# Designing a minibinder against a NUDIX domain protein

The target is a NUDIX domain-containing protein from Hyphomicrobiales.

Target sequence: MRIVASARALLIDPQDRVLLMRLAAGRISLPQSGATARPTFWVTPGGSLADGEAFEAALVREIREETGLLLETPGRWVWTGEKALSRDGERVLTVARVYAQRVAAFDPAPLELTAEERDSFRGFRWWSAGAIAASPERFVPRDLARLLQDLLAGRWPSEPLAIEV

Starting minibinder: SKEEEIKALIEGLEENFKKFKKMDLLSVDVFDILEDVAIKLAKQLGEDAEEIIEEAIDDLYEKFFGKNN

Predicted structure:
């Protein structure tokens, strides 16, 4: 089974907010009625490892490419997510690692988005855990507010916590 | 026709799964977001269309996430 790996960041500012990226799906339309939807959702910044790349190196590279922030450390590996997918008739295990760290306030700006990312990307926002919990918007992971609240309360997992992905 | 609307909805949903798979972002959470939107659109077409769309969504789940084991 082939493994496809990714690294994602919880960048926590001095006001205990996390940086999220808004992505839009492609439009789904009913051509006769004209009804249409283009759902959006919020994700942590990050992306796939390149061949031979360590998770921590990918994290630093992806955060620079997506936000412009040059991380001095990868932070602490707090969550892991695994899911089997089908890819061209072959089973692939996806493995995501989420690293958390506190960062100074900064204004994110994307530097090097792929064409697909550029098409989907709709902006950044700093979110408190309370705002996420109260929001009708969509977040990935779904349990982000609860998981983040644990970290902010100082309840860091002794080993990376398995999360639903 | 209603059949054309159902087909367009299923095709739009599958194209989104392909897009997010290519971006290495396809997860159960993203699948559920897309399913919720598809079901809301399907409800505008009636209960028979909704059932057809729900079955197609199950087929898409198996296609993209594979069968168990």
């Amino acid at each position: 089974m082939r493994i496809v790996a990714s690294a994602r960041a919880l960048l926590i500012d001095p006001q205990d907010r996390v940086l999220l990226m808004r992505l839009a799906a492609g439009r789904i339309s009913l051509p006769q009625s004209g009804a249409t939807a283009r759902p959006t959702f919020w994700v942590t910044p990050g992306g796939s490892l390149a061949d031979g790349e360590a998770f921590e190196a990918a994290l630093v590279r992806e955060i620079r490419e997506e936000t412009g922030l040059l991380l001095e450390t990868p932070g602490r590996w707090v969550w892991t997510g695994e899911k089997a997918l089908s890819r061209d008739g072959e089973r692939v295990l996806t493995v995501a690692r989420v690293y958390a760290q506190r960062v100074a306030a900064f204004d994110p700006a994307p530097l090097e988005l792929t064409a697909e990312e550029r098409d989907s990307f709709r902006g950044f926002r700093w979110w408190s855990a309370g705002a996420i919990a109260a929001s009708p918007e969509r977040f990935v992971p779904r349990d982000l507010a609860r998981l983040l609240q644990d970290l902010l309360a100082g309840r860091w997992p002794s080993e990376p916590l398995a999360i639903e992905v | 026709s209603k059949e054309e609307e159902i087909k367009a909805l299923i095709e739009g949903l599958e194209e989104n799964f392909k897009k997010f798979k290519k971006m290495d972002l396809l997860s159960v959470d993203v699948f559920d977001i897309l399913e919720d939107v598809a079901i809301k659109l399907a409800k505008q077409l009636g209960e028979d269309a909704e059932e057809i769309i729900e079955e197609a969504i199950d087929d898409l789940y198996e296609k993209f996430f594979g069968k168990n084991n």

All structures and outcomes here come from computational prediction rather than measurement, so real binding may differ.

1. The first candidate carries L25I, in the loop after the binder's first helix, and ranks about level with the starting design. Leu25 only grazes the target's Arg8 and Leu23, while Ile25 rests against its Phe41. Trading one modest contact for another seems to offer little, and the starting design remains the current lead.

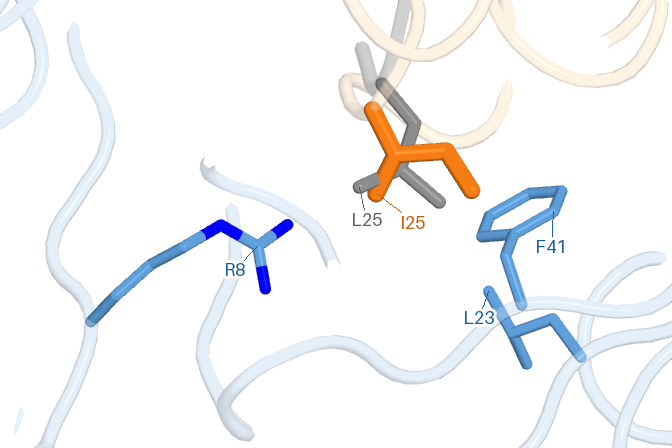
L25I beside target residues Arg8, Leu23 and Phe41, with the old side chain in gray, the new one in orange and the target in blue. Only one of the repeated predictions is pictured each time, with dashes for its possible hydrogen bonds; the text follows the consensus of the predictions, so the two can differ.

2. With L9K in helix 1 and F65Y in helix 3, the modelled interaction gets far weaker. Leu9 lies against the target's Leu30, whereas Lys9 meets Gln32, and the binder's Glu5 loses its hold on both. Tyr65 keeps phenylalanine's contact with target Leu85 but drops Lys83. Putting a charge at a hydrophobic contact is a plausible cause, though the two replacements cannot be separated.

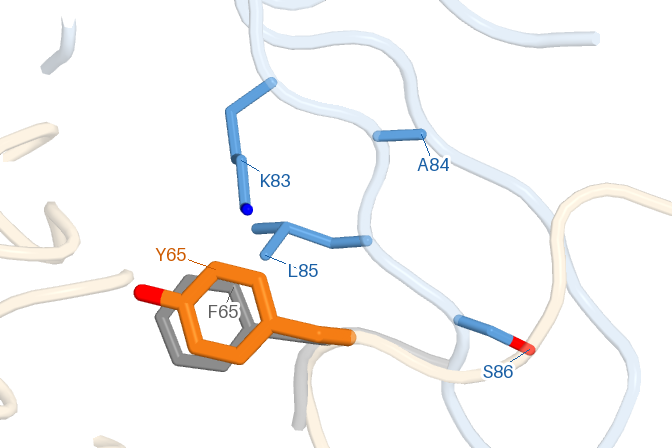
F65Y with the target's Lys83, Ala84, Leu85 and Ser86.

3. Pairing E5H and N16Q, both in helix 1, gives a candidate that ranks far lower. Glu5 lies along the target's Leu30 and Gln32 and hydrogen-bonds to the backbone of Gln32 and Ser33. His5 exchanges all this for a bond to the backbone of target Pro31. Gln16 preserves asparagine's bond to target Gly26 and also reaches Ile28, so suspicion falls mainly on the histidine.

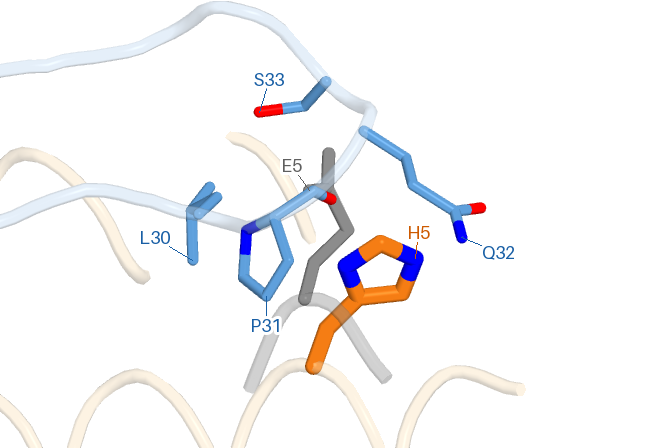
E5H next to target residues Leu30, Pro31, Gln32 and Ser33.

4. Two charge reversals, E5K in helix 1 and D24R in the following loop, are predicted to weaken binding greatly. Lys5 touches target Pro31 but makes none of glutamate's hydrogen bonds. Arg24 gives up aspartate's salt bridge to target Arg87 and sits near the target's positive Arg61, and the whole binder shifts. Lost bonds and charge repulsion may both contribute.

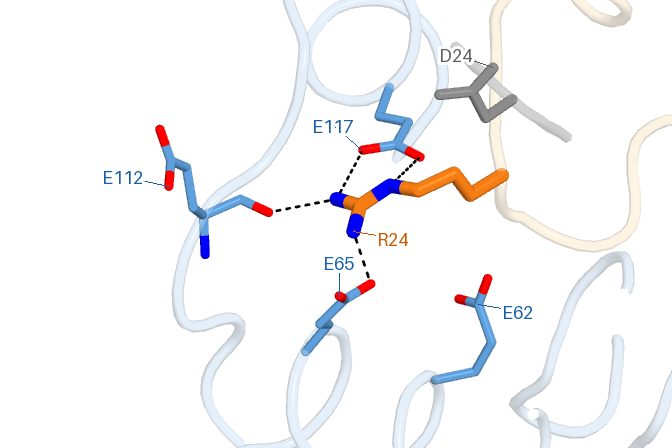
D24R with the target's Glu62, Glu65, Glu112 and Glu117, the old binder laid onto the new pose.

5. The next candidate combines M23I in helix 1 with I33M in helix 2 and ranks much worse. Met23 spans the target's Glu116 and Glu117, but the shorter, branched Ile23 reaches only Glu117. Met33 retains target Phe41 and Arg138 and adds Val140. The binder also moves, separating its Asp24 from target Ser48 and Arg87, which suggests that one or both new shapes disturb the wider fit.

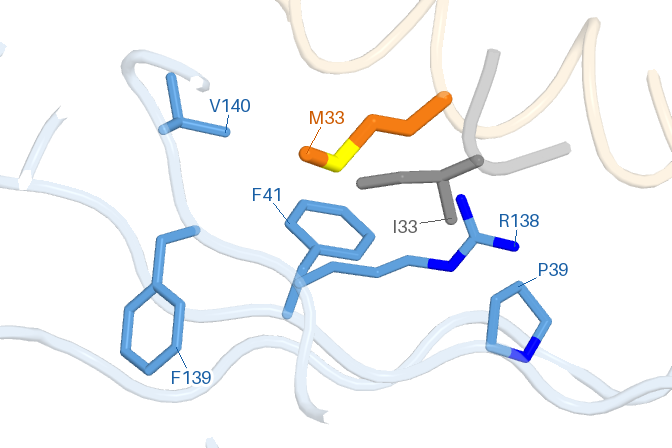
I33M among target residues Pro39, Phe41, Arg138, Phe139 and Val140.

6. On its own, E5D is predicted to strengthen binding, and this candidate becomes the current lead. Asp5 keeps glutamate's contacts with the target's Leu30, Gln32 and Ser33 and adds a hydrogen bond to the Ser33 side chain. Nearby, the binder's Glu4 settles against target Gln32, and its Leu9 moves from target Leu30 to Ile28. The shorter side chain probably places the same acidic group better for this loop.

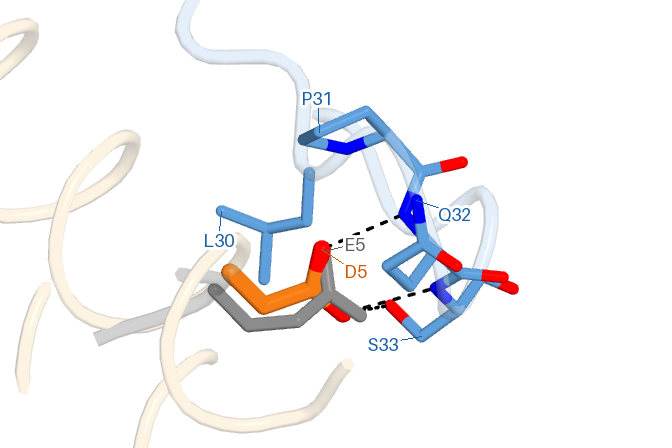
E5D at the target's Leu30, Pro31, Gln32 and Ser33.

7. Applying D5E together with I53L in helix 3 yields a candidate that is inferior by the score. The restored Glu5 still bonds to the backbone of target Gln32 but lacks aspartate's bonds to Ser33. Neither residue at position 53 makes steady contact with the target. Given the previous candidate, the reversal is the likelier cause, although an effect of Leu53 within the binder remains possible.

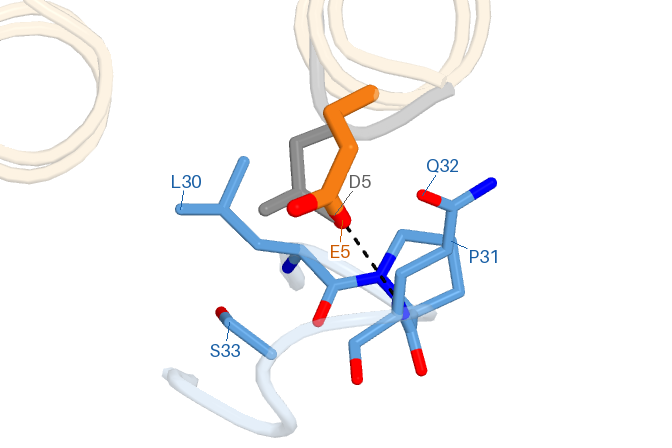
D5E alongside Leu30, Pro31, Gln32 and Ser33 of the target.

8. The single replacement K19Q, in helix 1, makes the modelled interaction weaker. Lys19 forms a salt bridge with the target's Asp119 and hydrogen-bonds to Ser120 and the Ala24 backbone. Gln19 merely brushes target Gly26, Asp119 and Ser120. Glutamine is shorter and neutral, so this site appears to need lysine's reach, its charge or both.

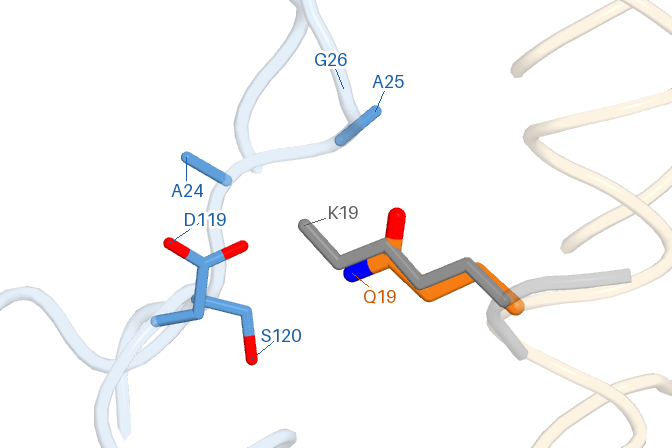
K19Q with target residues Ala24, Ala25, Gly26, Asp119 and Ser120.

9. In helix 2, L41M leaves the ranking essentially unchanged. Leu41 sits against the target's Ile28, Leu30 and Ala37, and the longer methionine extends this to Ala35 and Thr36. Elsewhere, the binder's Asp32 loses its close fit against target Arg142. The patch seems to accept either large hydrophobic side chain, and the current lead keeps leucine.

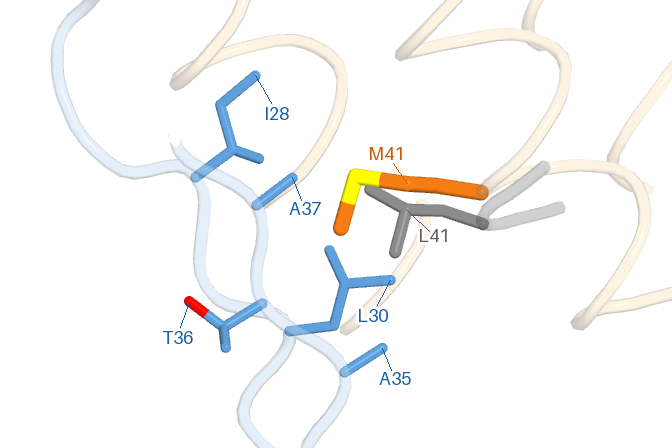
L41M against the target's Ile28, Leu30, Ala35, Thr36 and Ala37.

10. A candidate with D29S in helix 2 and F65I in helix 3 ranks about the same as the current lead. Ser29 stays against target Val140 but loses aspartate's contacts with Arg142. Ile65 holds target Leu85 but not Lys83, and the backbone bond between binder Phe64 and target Ser86 disappears. The contacts do not explain why these losses cost so little, and neither replacement is kept.

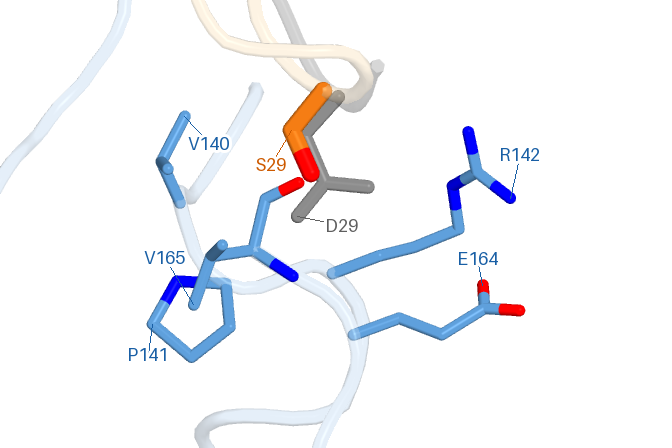
D29S near target residues Val140, Pro141, Arg142, Glu164 and Val165.

11. With L9I in helix 1 and V37T in helix 2, the design ranks higher, and both are carried forward. Ile9 meets the target's Leu30 where leucine met Ile28. Thr37 lies against target Pro39 as valine did, adding a hydroxyl to a similar shape. The binder's Asp36 gains a salt bridge to target Arg138, while its Ala8 and Asp32 lose some packing. The benefit could stem from either replacement.

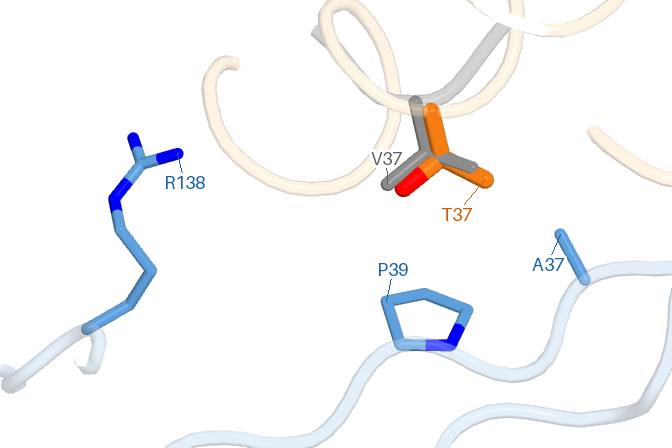
V37T beside the target's Ala37, Pro39 and Arg138.

12. Introducing L41T in helix 2 is predicted to weaken binding sharply. Leu41 covers the target's Ile28, Leu30 and Ala37, while the small, polar Thr41 reaches only Leu30. The binder's Lys40 also ends up near the like-charged target Arg138. Since methionine is tolerated here, the likely requirement is a hydrophobic side chain large enough to span the patch.

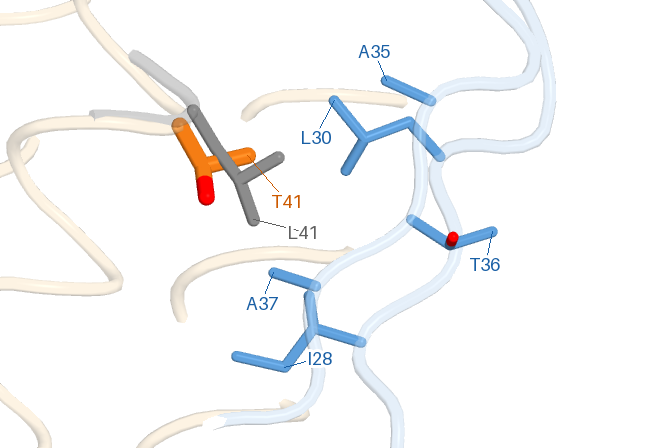
L41T with Ile28, Leu30, Ala35, Thr36 and Ala37 of the target.

13. Together, D24E in the loop and V28I at the start of helix 2 make no clear difference to the ranking. Glu24 rests against the target's Val4 and Ser48, without aspartate's hydrogen bond to Ser48 or salt bridge to Arg87. Ile28 presses against target Lys83 and Val165, which valine only skims. Gains and losses may cancel, or both may be minor, and the current lead stands.

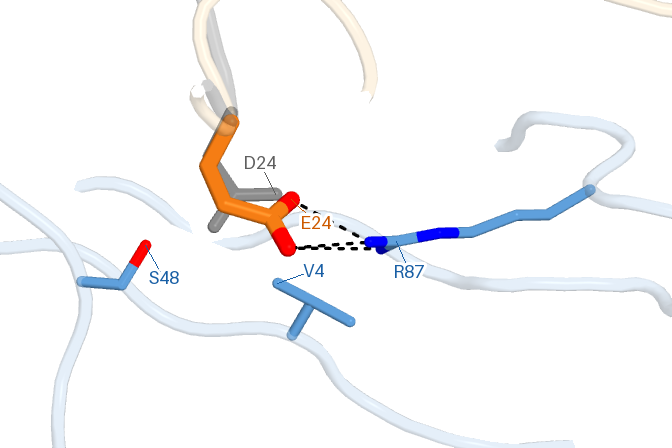
D24E near target residues Val4, Ser48 and Arg87.

14. The candidate bearing K63Y, in helix 3, is on a par with the current lead and is not adopted. Lys63 has only glancing contact with the target's Ser86, and Tyr63 is just as loosely associated with Ser86 and Asp88. At this edge of the interface, an aromatic ring apparently finds little to settle against.

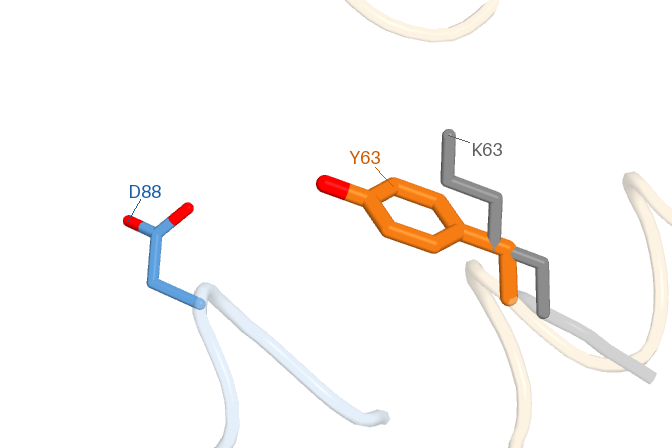
K63Y and the target's Asp88.

15. Combining F17L in helix 1 with V28D in helix 2 makes the modelled interaction stronger, and both join the current lead. Where Val28 hardly engages the target, Asp28 forms a salt bridge with its Lys83 and a backbone hydrogen bond with its Val165. The binder's Tyr61 also gains a bond to Lys83. Charge pairing is an appealing explanation, since position 17 has no steady target contact before or after, but Leu17 could contribute indirectly.

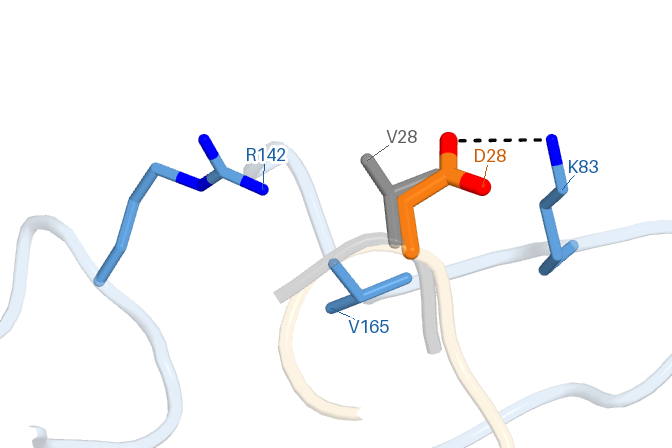
V28D with target residues Lys83, Arg142 and Val165.

16. After F20I in helix 1 and D32S in helix 2, the ranking holds about steady. Ile20 keeps phenylalanine's contact with target Phe41 but loses Ala25, and Ser32 gives up aspartate's salt bridge to target Arg142. New contacts elsewhere, including binder Met23 with target Ser120 and binder Leu34 with target Pro39, may compensate. Neither replacement is retained.

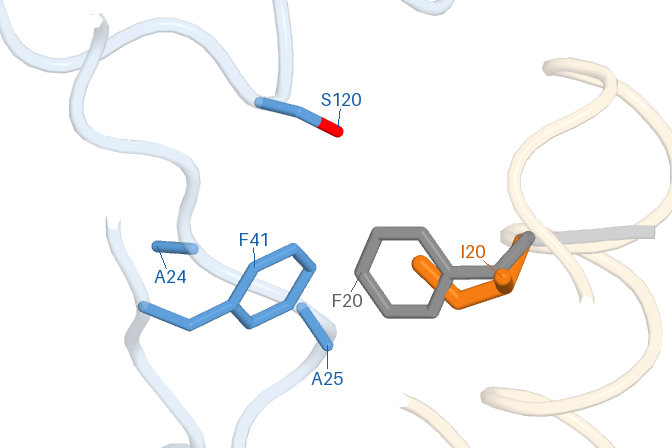
F20I among the target's Ala24, Ala25, Phe41 and Ser120.

17. The loop replacement D24N leaves predicted binding about the same. Asn24 preserves the hydrogen bond to the target's Ser48 but, being neutral, loses the salt bridge to Arg87. Along with the earlier glutamate candidate, this suggests that the bridge contributes little. Asp24 stays.

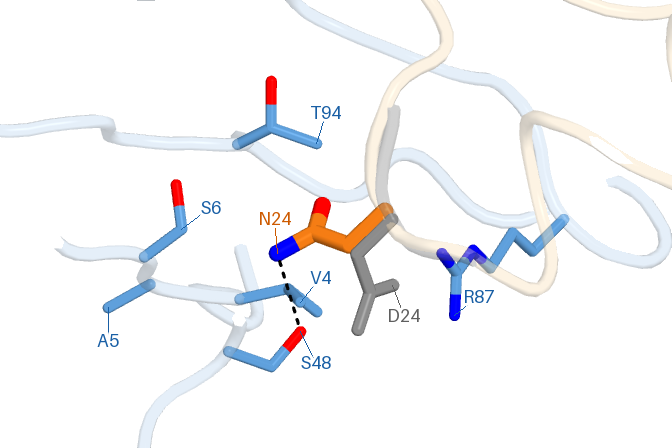
D24N with target residues Val4, Ala5, Ser6, Ser48, Arg87 and Thr94.

The best design overall is candidate 15, which carries E5D, L9I, F17L, V28D and V37T. It ranks far better than the starting design, and its interface is predicted with confidence.

Final sequence: SKEEDIKAIIEGLEENLKKFKKMDLLSDDVFDILEDTAIKLAKQLGEDAEEIIEEAIDDLYEKFFGKNN

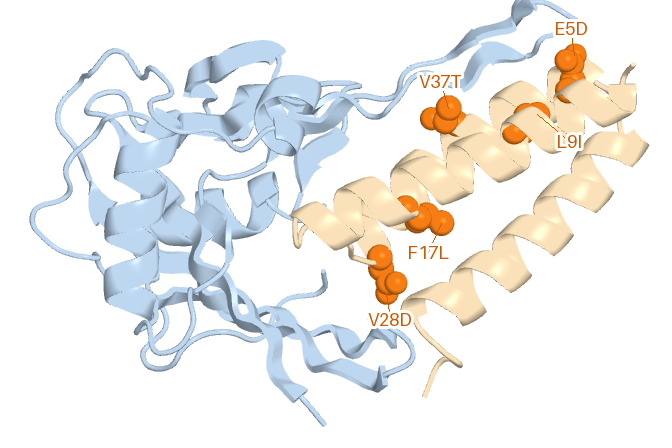
The final complex, with the target in pale blue, the binder in pale orange and the side chains that differ from the start as orange spheres.

The clearest lessons about this target come from single replacements. The predictions favor a short acid at binder position 5 to hydrogen-bond with the target's Gln32 and Ser33, and a lysine at 19 to reach its Asp119 and Ser120. They also favor a large hydrophobic residue at 41, either leucine or methionine, over the target's Ile28, Leu30 and Ala37.

Paired replacements add less certain preferences: aspartate at binder position 28 facing target Lys83, accompanied by leucine at 17, and isoleucine at 9 against target Leu30, accompanied by threonine at 37 beside target Pro39. The binder's Phe20, Val30 and Ile33 supply a hydrophobic surface for target Phe41. There appears to be more freedom at binder positions 25 and 63, and the salt bridges from 24 and 32 seem dispensable.

The predictions disfavor a small polar residue at binder position 41 and glutamine at 19. Histidine or lysine at 5, lysine at 9, arginine at 24 and the combination of M23I with I33M also call for caution, though each is seen only in a candidate with two replacements. Overall, the predictions favor well-placed polar groups and a covered hydrophobic patch, while simply touching more of the target brings no reliable gain.